# Substitutions in a minibinder against archease

A phenylalanine on a helix, with acidic side chains on either side, marked the binding site on the target, protein archease from Eumetazoa. Nothing was measured: all structures and effects on binding were computed.

Target sequence: MEEKLPAYEENTSGYHNVIKKFEYLDHTADVQIHSWGDNIEETFEQAAMAMFNYMTDIDGVRPVKTVEITAEGTDYMSLLFHFMDEFLFLSSCDDFFMAREIKITNFDRENWRMEALGYGEDFNQERHGGKGTEVKAITYSAMQVIESEAKSEIFVIVDI

Starting minibinder: QRRRLRERLRRLYKAFRDYASEFFRAYHRLKRRHGNGVSSELEDLYEAIRDARYFLRRLLRRQ

Co-folded model of the target and the binder:
Amino acid sequence: MEEKLPAYEENTSGYHNVIKKFEYLDHTADVQIHSWGDNIEETFEQAAMAMFNYMTDIDGVRPVKTVEITAEGTDYMSLLFHFMDEFLFLSSCDDFFMAREIKITNFDRENWRMEALGYGEDFNQERHGGKGTEVKAITYSAMQVIESEAKSEIFVIVDI
Amino acid sequence: QRRRLRERLRRLYKAFRDYASEFFRAYHRLKRRHGNGVSSELEDLYEAIRDARYFLRRLLRRQ
Repeated sequence: MEEKLPAYEENTSGYHNVIKKFEYLDHTADVQIHSWGDNIEETFEQAAMAMFNYMTDIDGVRPVKTVEITAEGTDYMSLLFHFMDEFLFLSSCDDFFMAREIKITNFDRENWRMEALGYGEDFNQERHGGKGTEVKAITYSAMQVIESEAKSEIFVIVDI
Repeated sequence: QRRRLRERLRRLYKAFRDYASEFFRAYHRLKRRHGNGVSSELEDLYEAIRDARYFLRRLLRRQ
């Protein structure tokens, strides 16, 4: 039902105003993503957005295509792993989708299942090439998922 | 012919990914429990499985 997925809502400045709640921490061989948010969903969204931003500048990704993923786990850590890996898979095969922004539309806390939309476009060598590094894998190394009422945080290392 | 190969590879990737996820989770538990006591052979196996998944995903790239 891709044709019935919600379209990206454009802000008043067009496509240049991605809110980023993540940073990259120093690491010798891999990249450690630190993301945060007002809730766990936003924090997951930001972690996956950070992964895409490392591969290409997401401010340059046009939100003209909407994709949907479903991820399942047995706890927060495996859920995060699969959530990011579903998006990584889309960037690695077929049309090489790159997300500008990600929105979780459902989180079933009982069954550790998330549904999310990615807004972006397929990789374009002219606009996106040479602006980042390929992510090879999500890892459990040093992974932390911290949920609190005021602020949630994620630390996740991706292999490059 | 090529489309059929890619569809088979996609199914293989997803099946391998699911299996590998269980292995990675188990590996992580061992790493937490034993720290630097995890053998180099187990670390090599972890990396081999991770790399195999990565290369299988790369076979799904459009040429």

The binder laid two helices across that phenylalanine, Phe89, and directed arginines at the target's Asp85, Glu86 and Asp94. Farther along, its first helix met the target's Phe81 and Tyr140. Below, residues numbered up to 63 belong to the binder, and higher numbers to the target. Each mutant was made from and compared with the current lead, initially the starting design.

## Ser21Gly

When it came to Ser21Gly, predicted binding got worse. Ser21, in the first helix, had rested against the target's Phe81 and His82 and hydrogen-bonded to the latter. The mutant could not be placed reliably, but glycine lacks the hydroxyl and may also have destabilized the helix.

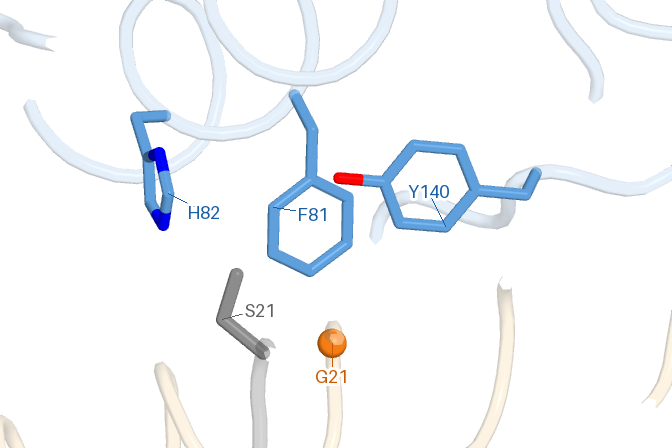
Ser21Gly, with the old side chain in gray, the new residue in orange, and target Phe81, His82 and Tyr140 in blue. The close-ups each come from a single predicted structure, whose polar contacts are dashed; some don't hold up in repeat predictions, and the text doesn't count them.

## Ser21Leu

Modelled next was Ser21Leu, which appeared to leave binding about the same. Leucine gave up the hydrogen bond to target His82 but extended its packing to Ser78 and Tyr140, perhaps an even trade. Serine was retained.

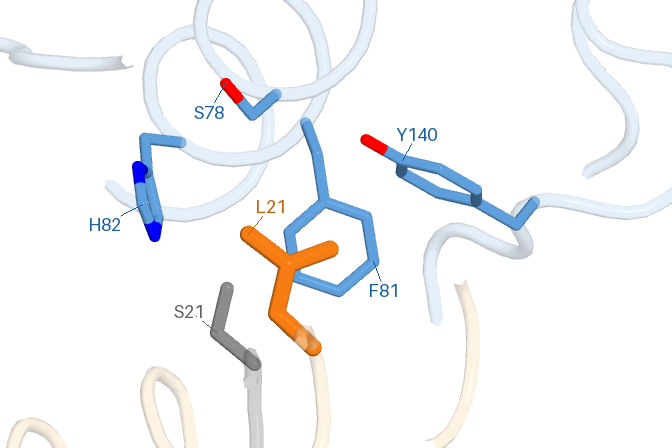
Ser21Leu beside target Ser78, Phe81, His82 and Tyr140.

## Arg57Asp

Arg57Asp loosened the binder's predicted grip. From the second helix, arginine had lain across target Leu88, Phe89 and Ser92, hydrogen-bonding to Ser92 and the Lys136 backbone. No dependable arrangement emerged for the mutant; short, negative aspartate presumably could replace neither arginine's reach nor its hydrogen-bond donors.

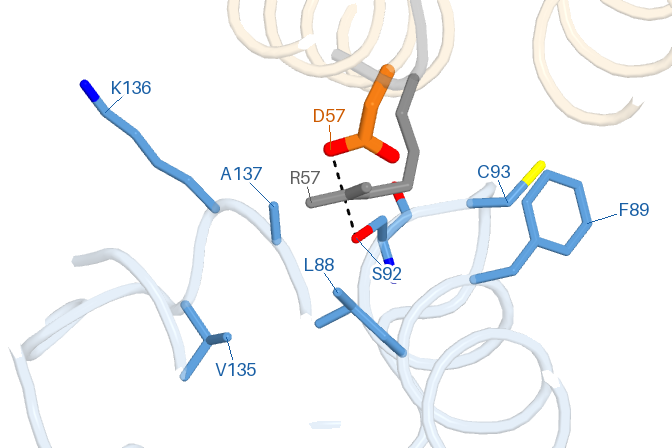
Arg57Asp with target Leu88, Phe89, Ser92 and Lys136.

## Arg62Lys

For computed binding, Arg62Lys was essentially neutral, and it was not adopted. In the binder's terminal loop, lysine preserved the contact with target Asp94 and the salt bridge to Asp95, losing only Phe96. Either positive side chain seemed adequate.

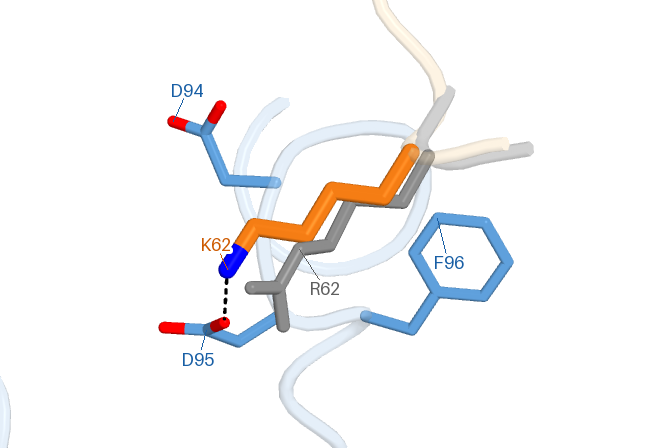
Arg62Lys near target Asp94, Asp95 and Phe96.

## Tyr54Asp

The prediction for Tyr54Asp was little change, so tyrosine stayed. This second-helix ring had leaned on target Glu134 and Lys136 and hydrogen-bonded to Glu134, whereas aspartate merely grazed Ala137. Binder Arg57 also lost its hydrogen bond to Ser92, and Arg61 its contact with Phe96. The contacts did not explain why these losses were tolerated.

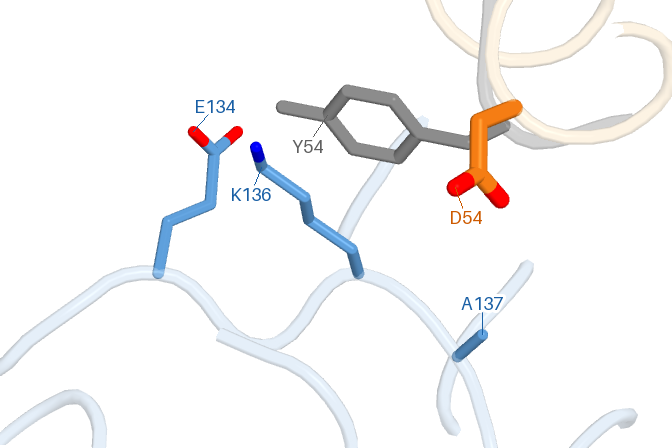
Tyr54Asp with target Glu134, Lys136 and Ala137.

## His28Gln

With His28Gln, affinity was expected to increase greatly, and this mutant became the current lead. Histidine, in the first helix, had touched target Tyr140; glutamine reached Ser141 as well. Elsewhere, binder Asp51 gained a salt bridge to Lys136 and Arg61 a hydrogen bond to the Ser92 backbone, although Arg50 came close to the like charge of Lys136. The flexible amide may have let the whole binder settle more favorably.

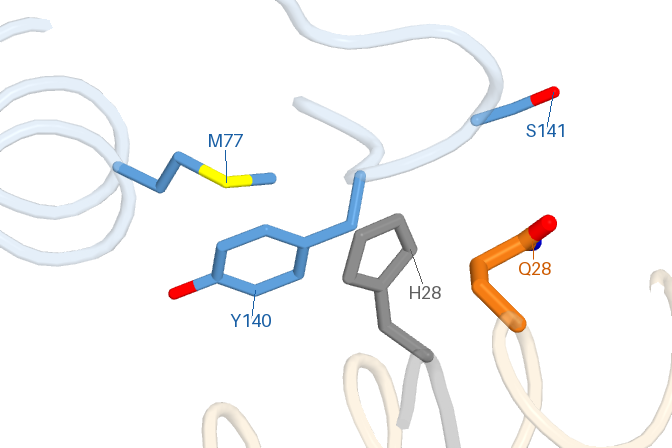
His28Gln beside target Met77, Tyr140 and Ser141.

## Tyr13Phe

As for Tyr13Phe, modelled binding got much worse. In the first helix, tyrosine had contacted target Phe89 and Asp85 and hydrogen-bonded to Asp85. Phenylalanine kept only Phe89, and among other shifts, binder Asp51 lost its salt bridge to Lys136. Since the two side chains differ only by a hydroxyl, its bond to Asp85 probably helped position the binder.

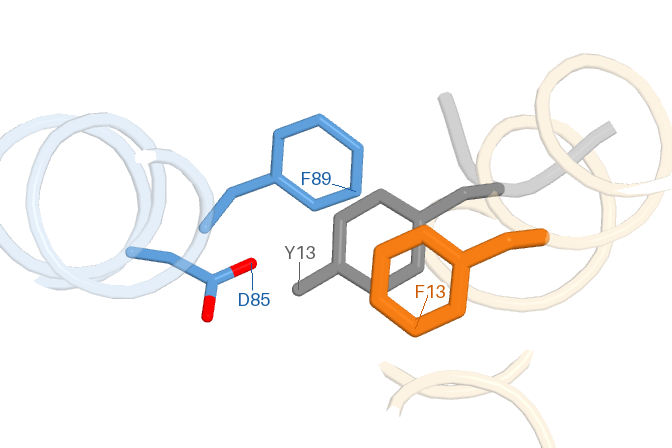
Tyr13Phe with target Asp85 and Phe89.

## Arg10Lys

Once modelled, Arg10Lys appeared to enhance binding, and it joined His28Gln in the current lead. At this first-helix position, both side chains lay against target Phe89 and formed a salt bridge with Asp94. Binder Arg17 gained contact with Phe81, suggesting a subtle adjustment, but the local contacts did not account for the improvement.

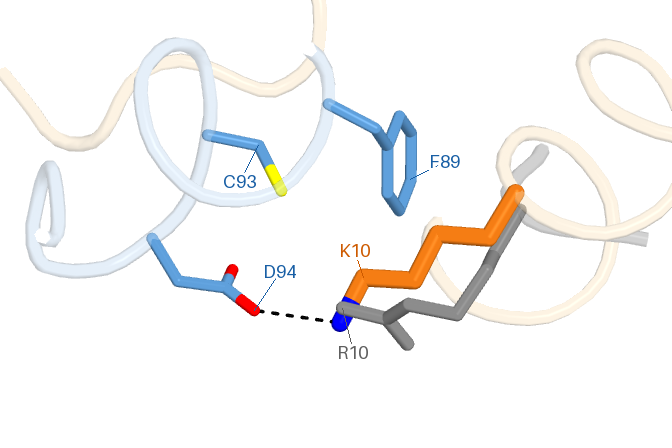
Arg10Lys near target Phe89, Cys93 and Asp94.

## Arg17Ile

The binder was altered by Arg17Ile, and its computed hold weakened. Isoleucine still touched target Phe81 and Asp85 from the first helix, but gave up His82 and the salt bridges to Asp85 and Glu86. New contacts from binder Arg53 to Ala137 and the Ile138 backbone apparently could not make up for removing a positive charge from this acidic patch.

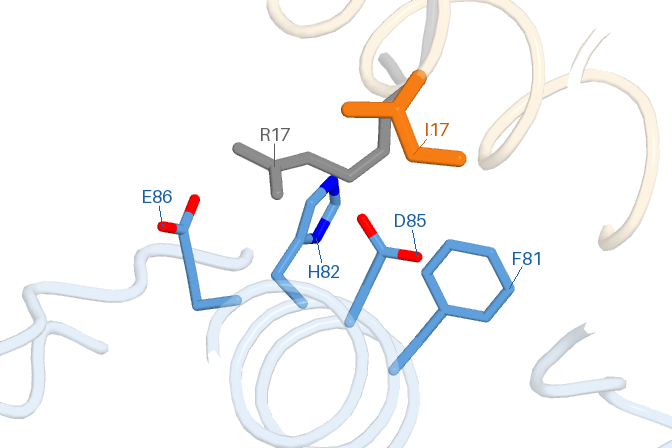
Arg17Ile with target Phe81, His82, Asp85 and Glu86.

## Ser21Glu

For predicted binding, Ser21Glu was strongly detrimental. In the current lead, serine touched target Phe81 and hydrogen-bonded to Tyr140. Glutamate bonded to Ser78, His82 and Tyr140, yet neither it nor binder Phe24 retained contact with Phe81. Given that leucine had been tolerated, burying a charge among aromatic rings was a likelier problem than size alone.

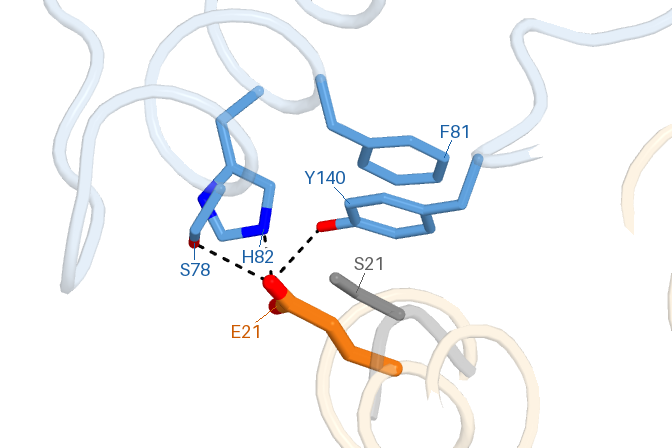
Ser21Glu among target Ser78, Phe81, His82 and Tyr140.

## Tyr13Ala

The computed verdict on Tyr13Ala was a large loss. Alanine removed both the ring that had met target Phe89 and the hydroxyl that had bonded to Asp85. The mutant's placement was uncertain, but the result agreed with Tyr13Phe in suggesting that the complete tyrosine mattered.

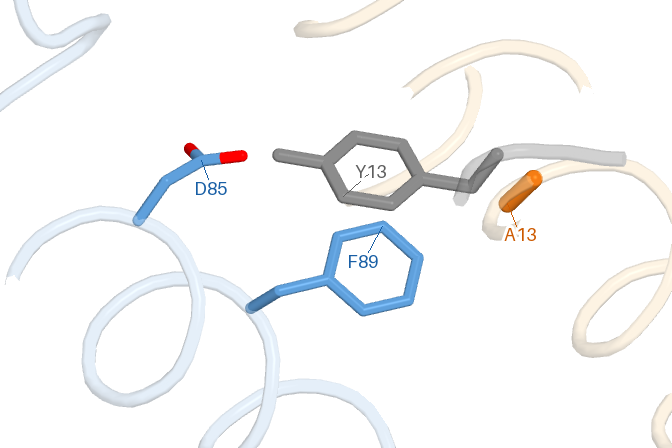
Tyr13Ala beside target Asp85 and Phe89.

## Gln28Leu

With Gln28Leu, affinity was predicted to decrease. Leucine kept target Tyr140 but, like the original histidine, missed Ser141. The second helix's contacts also shifted, with binder Arg53 losing its salt bridge to Asp85 while gaining Phe81 and the Ile138 backbone. A polar amide probably suited the neighborhood of Ser141 better than a hydrocarbon did.

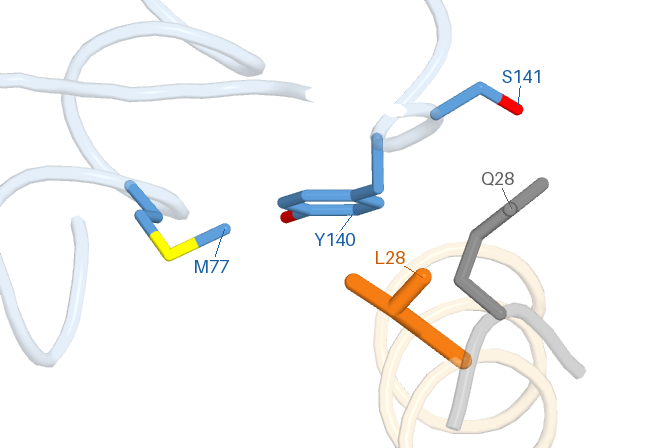
Gln28Leu with target Met77, Tyr140 and Ser141.

## Lys10Glu

When it came to Lys10Glu, predicted binding got far worse. Glutamate still touched target Phe89, but the salt bridge to Asp94 vanished, as did the packing of binder Tyr13 against Asp85 and Arg17 against Phe81. Where lysine and arginine had offered attraction to Asp94, glutamate probably brought repulsion.

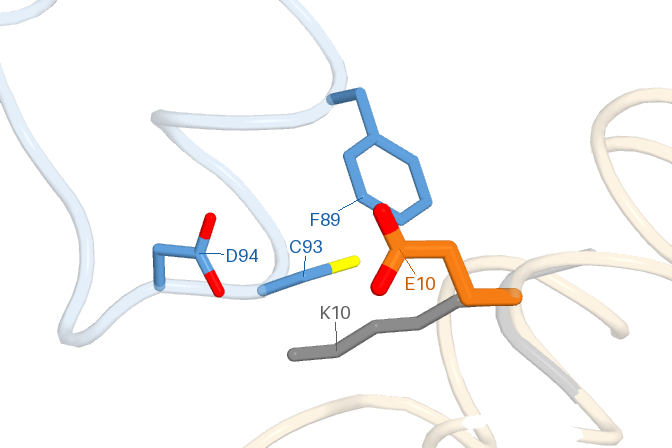
Lys10Glu near target Phe89, Cys93 and Asp94.

## Tyr54Trp

In the model, Tyr54Trp appeared to impair binding. Tryptophan stayed against target Lys136 but lost both the packing and the hydrogen bond with Glu134. Aspartate had shed those without penalty in an earlier lead, so the bulk of the larger ring may have been responsible.

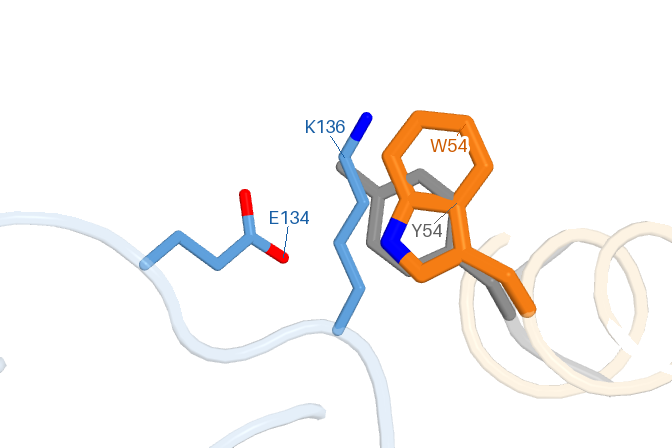
Tyr54Trp beside target Glu134 and Lys136.

## Glu22Pro

Glu22Pro tightened the binder's predicted grip and was carried into the current lead. Neither residue made lasting contact with the target. Nearby, binder Ser21 gained a hydrogen bond to target His82 and lost contact with Phe81, while binder Asp18 lost its bond to His82. Proline usually disturbs helices, so it may have usefully reshaped the first one, though the contacts left the cause unsettled.

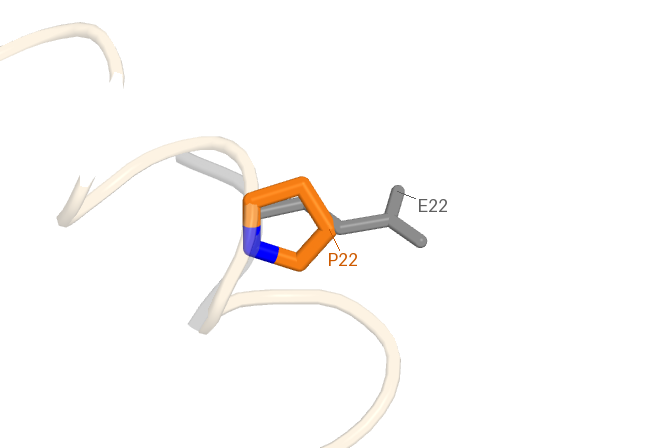
Glu22Pro, with no target residue close enough to be drawn.

## Arg50Leu

For modelled binding, Arg50Leu was detrimental. From the second helix, arginine had rested on target Ala137 and formed a salt bridge with Asp159, despite lying near positive Lys136. Leucine only brushed Ala137. The bridge and packing were apparently worth more than relief from that repulsion.

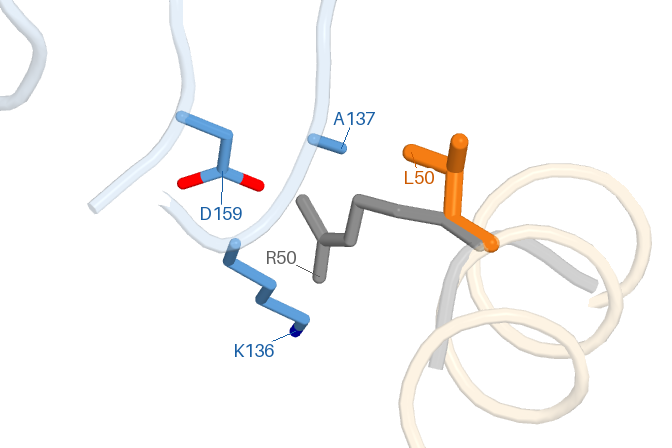
Arg50Leu with target Lys136, Ala137 and Asp159.

## Asp51Tyr

The prediction for Asp51Tyr was unfavorable. Aspartate, in the second helix, had formed a salt bridge with target Lys136, whereas tyrosine found no steady partner. The negative charge may also have eased the closeness of Lys136 to binder Arg50.

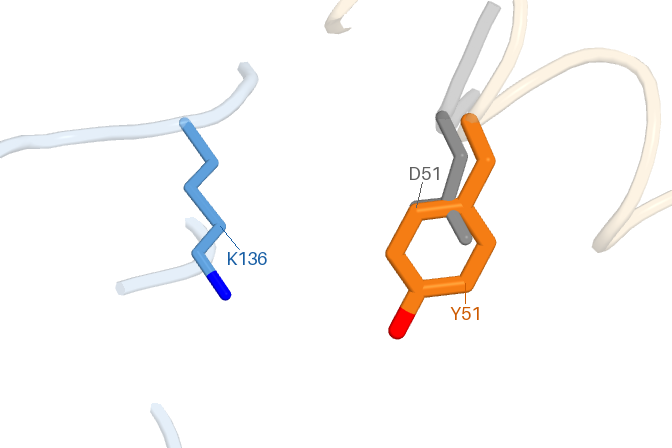
Asp51Tyr near target Lys136.

## The resulting design

The best design combined Arg10Lys, Glu22Pro and His28Gln. It was predicted to bind far better than the starting design, and its interface was modelled with confidence.

Final sequence: QRRRLRERLKRLYKAFRDYASPFFRAYQRLKRRHGNGVSSELEDLYEAIRDARYFLRRLLRRQ

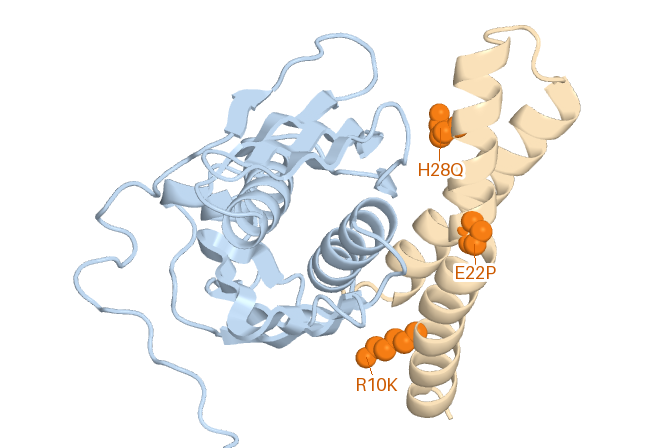
The final complex, with the target in pale blue, the binder in pale orange, and the substituted side chains Lys10, Pro22 and Gln28 as orange spheres.

## What archease wanted from a binder

The predictions favored side chains that covered the target's Phe89 while also engaging its polar neighbors. On the binder, that meant a positive residue at position 10, preferably lysine, for Asp94; tyrosine at 13 for Asp85; and arginine at 57 for Ser92 and the Lys136 backbone. Around this center they favored complementary charges, pairing binder Arg17 with Asp85 and Glu86, Arg50 with Asp159, and Asp51 with Lys136.

Near the target's Tyr140, glutamine was the preferred residue at binder position 28, and position 21 accepted serine or leucine. Proline at 22 helped, probably indirectly, and might not do so in another scaffold. Position 62 tolerated lysine, and 54 tolerated aspartate.

The predictions argued against acids at 10, 21 or 57, glycine at 21, tryptophan at 54, and removal of the Tyr13 hydroxyl. They also disfavored trading the charged or polar side chains at 17, 28, 50 and 51 for the more hydrophobic ones tried.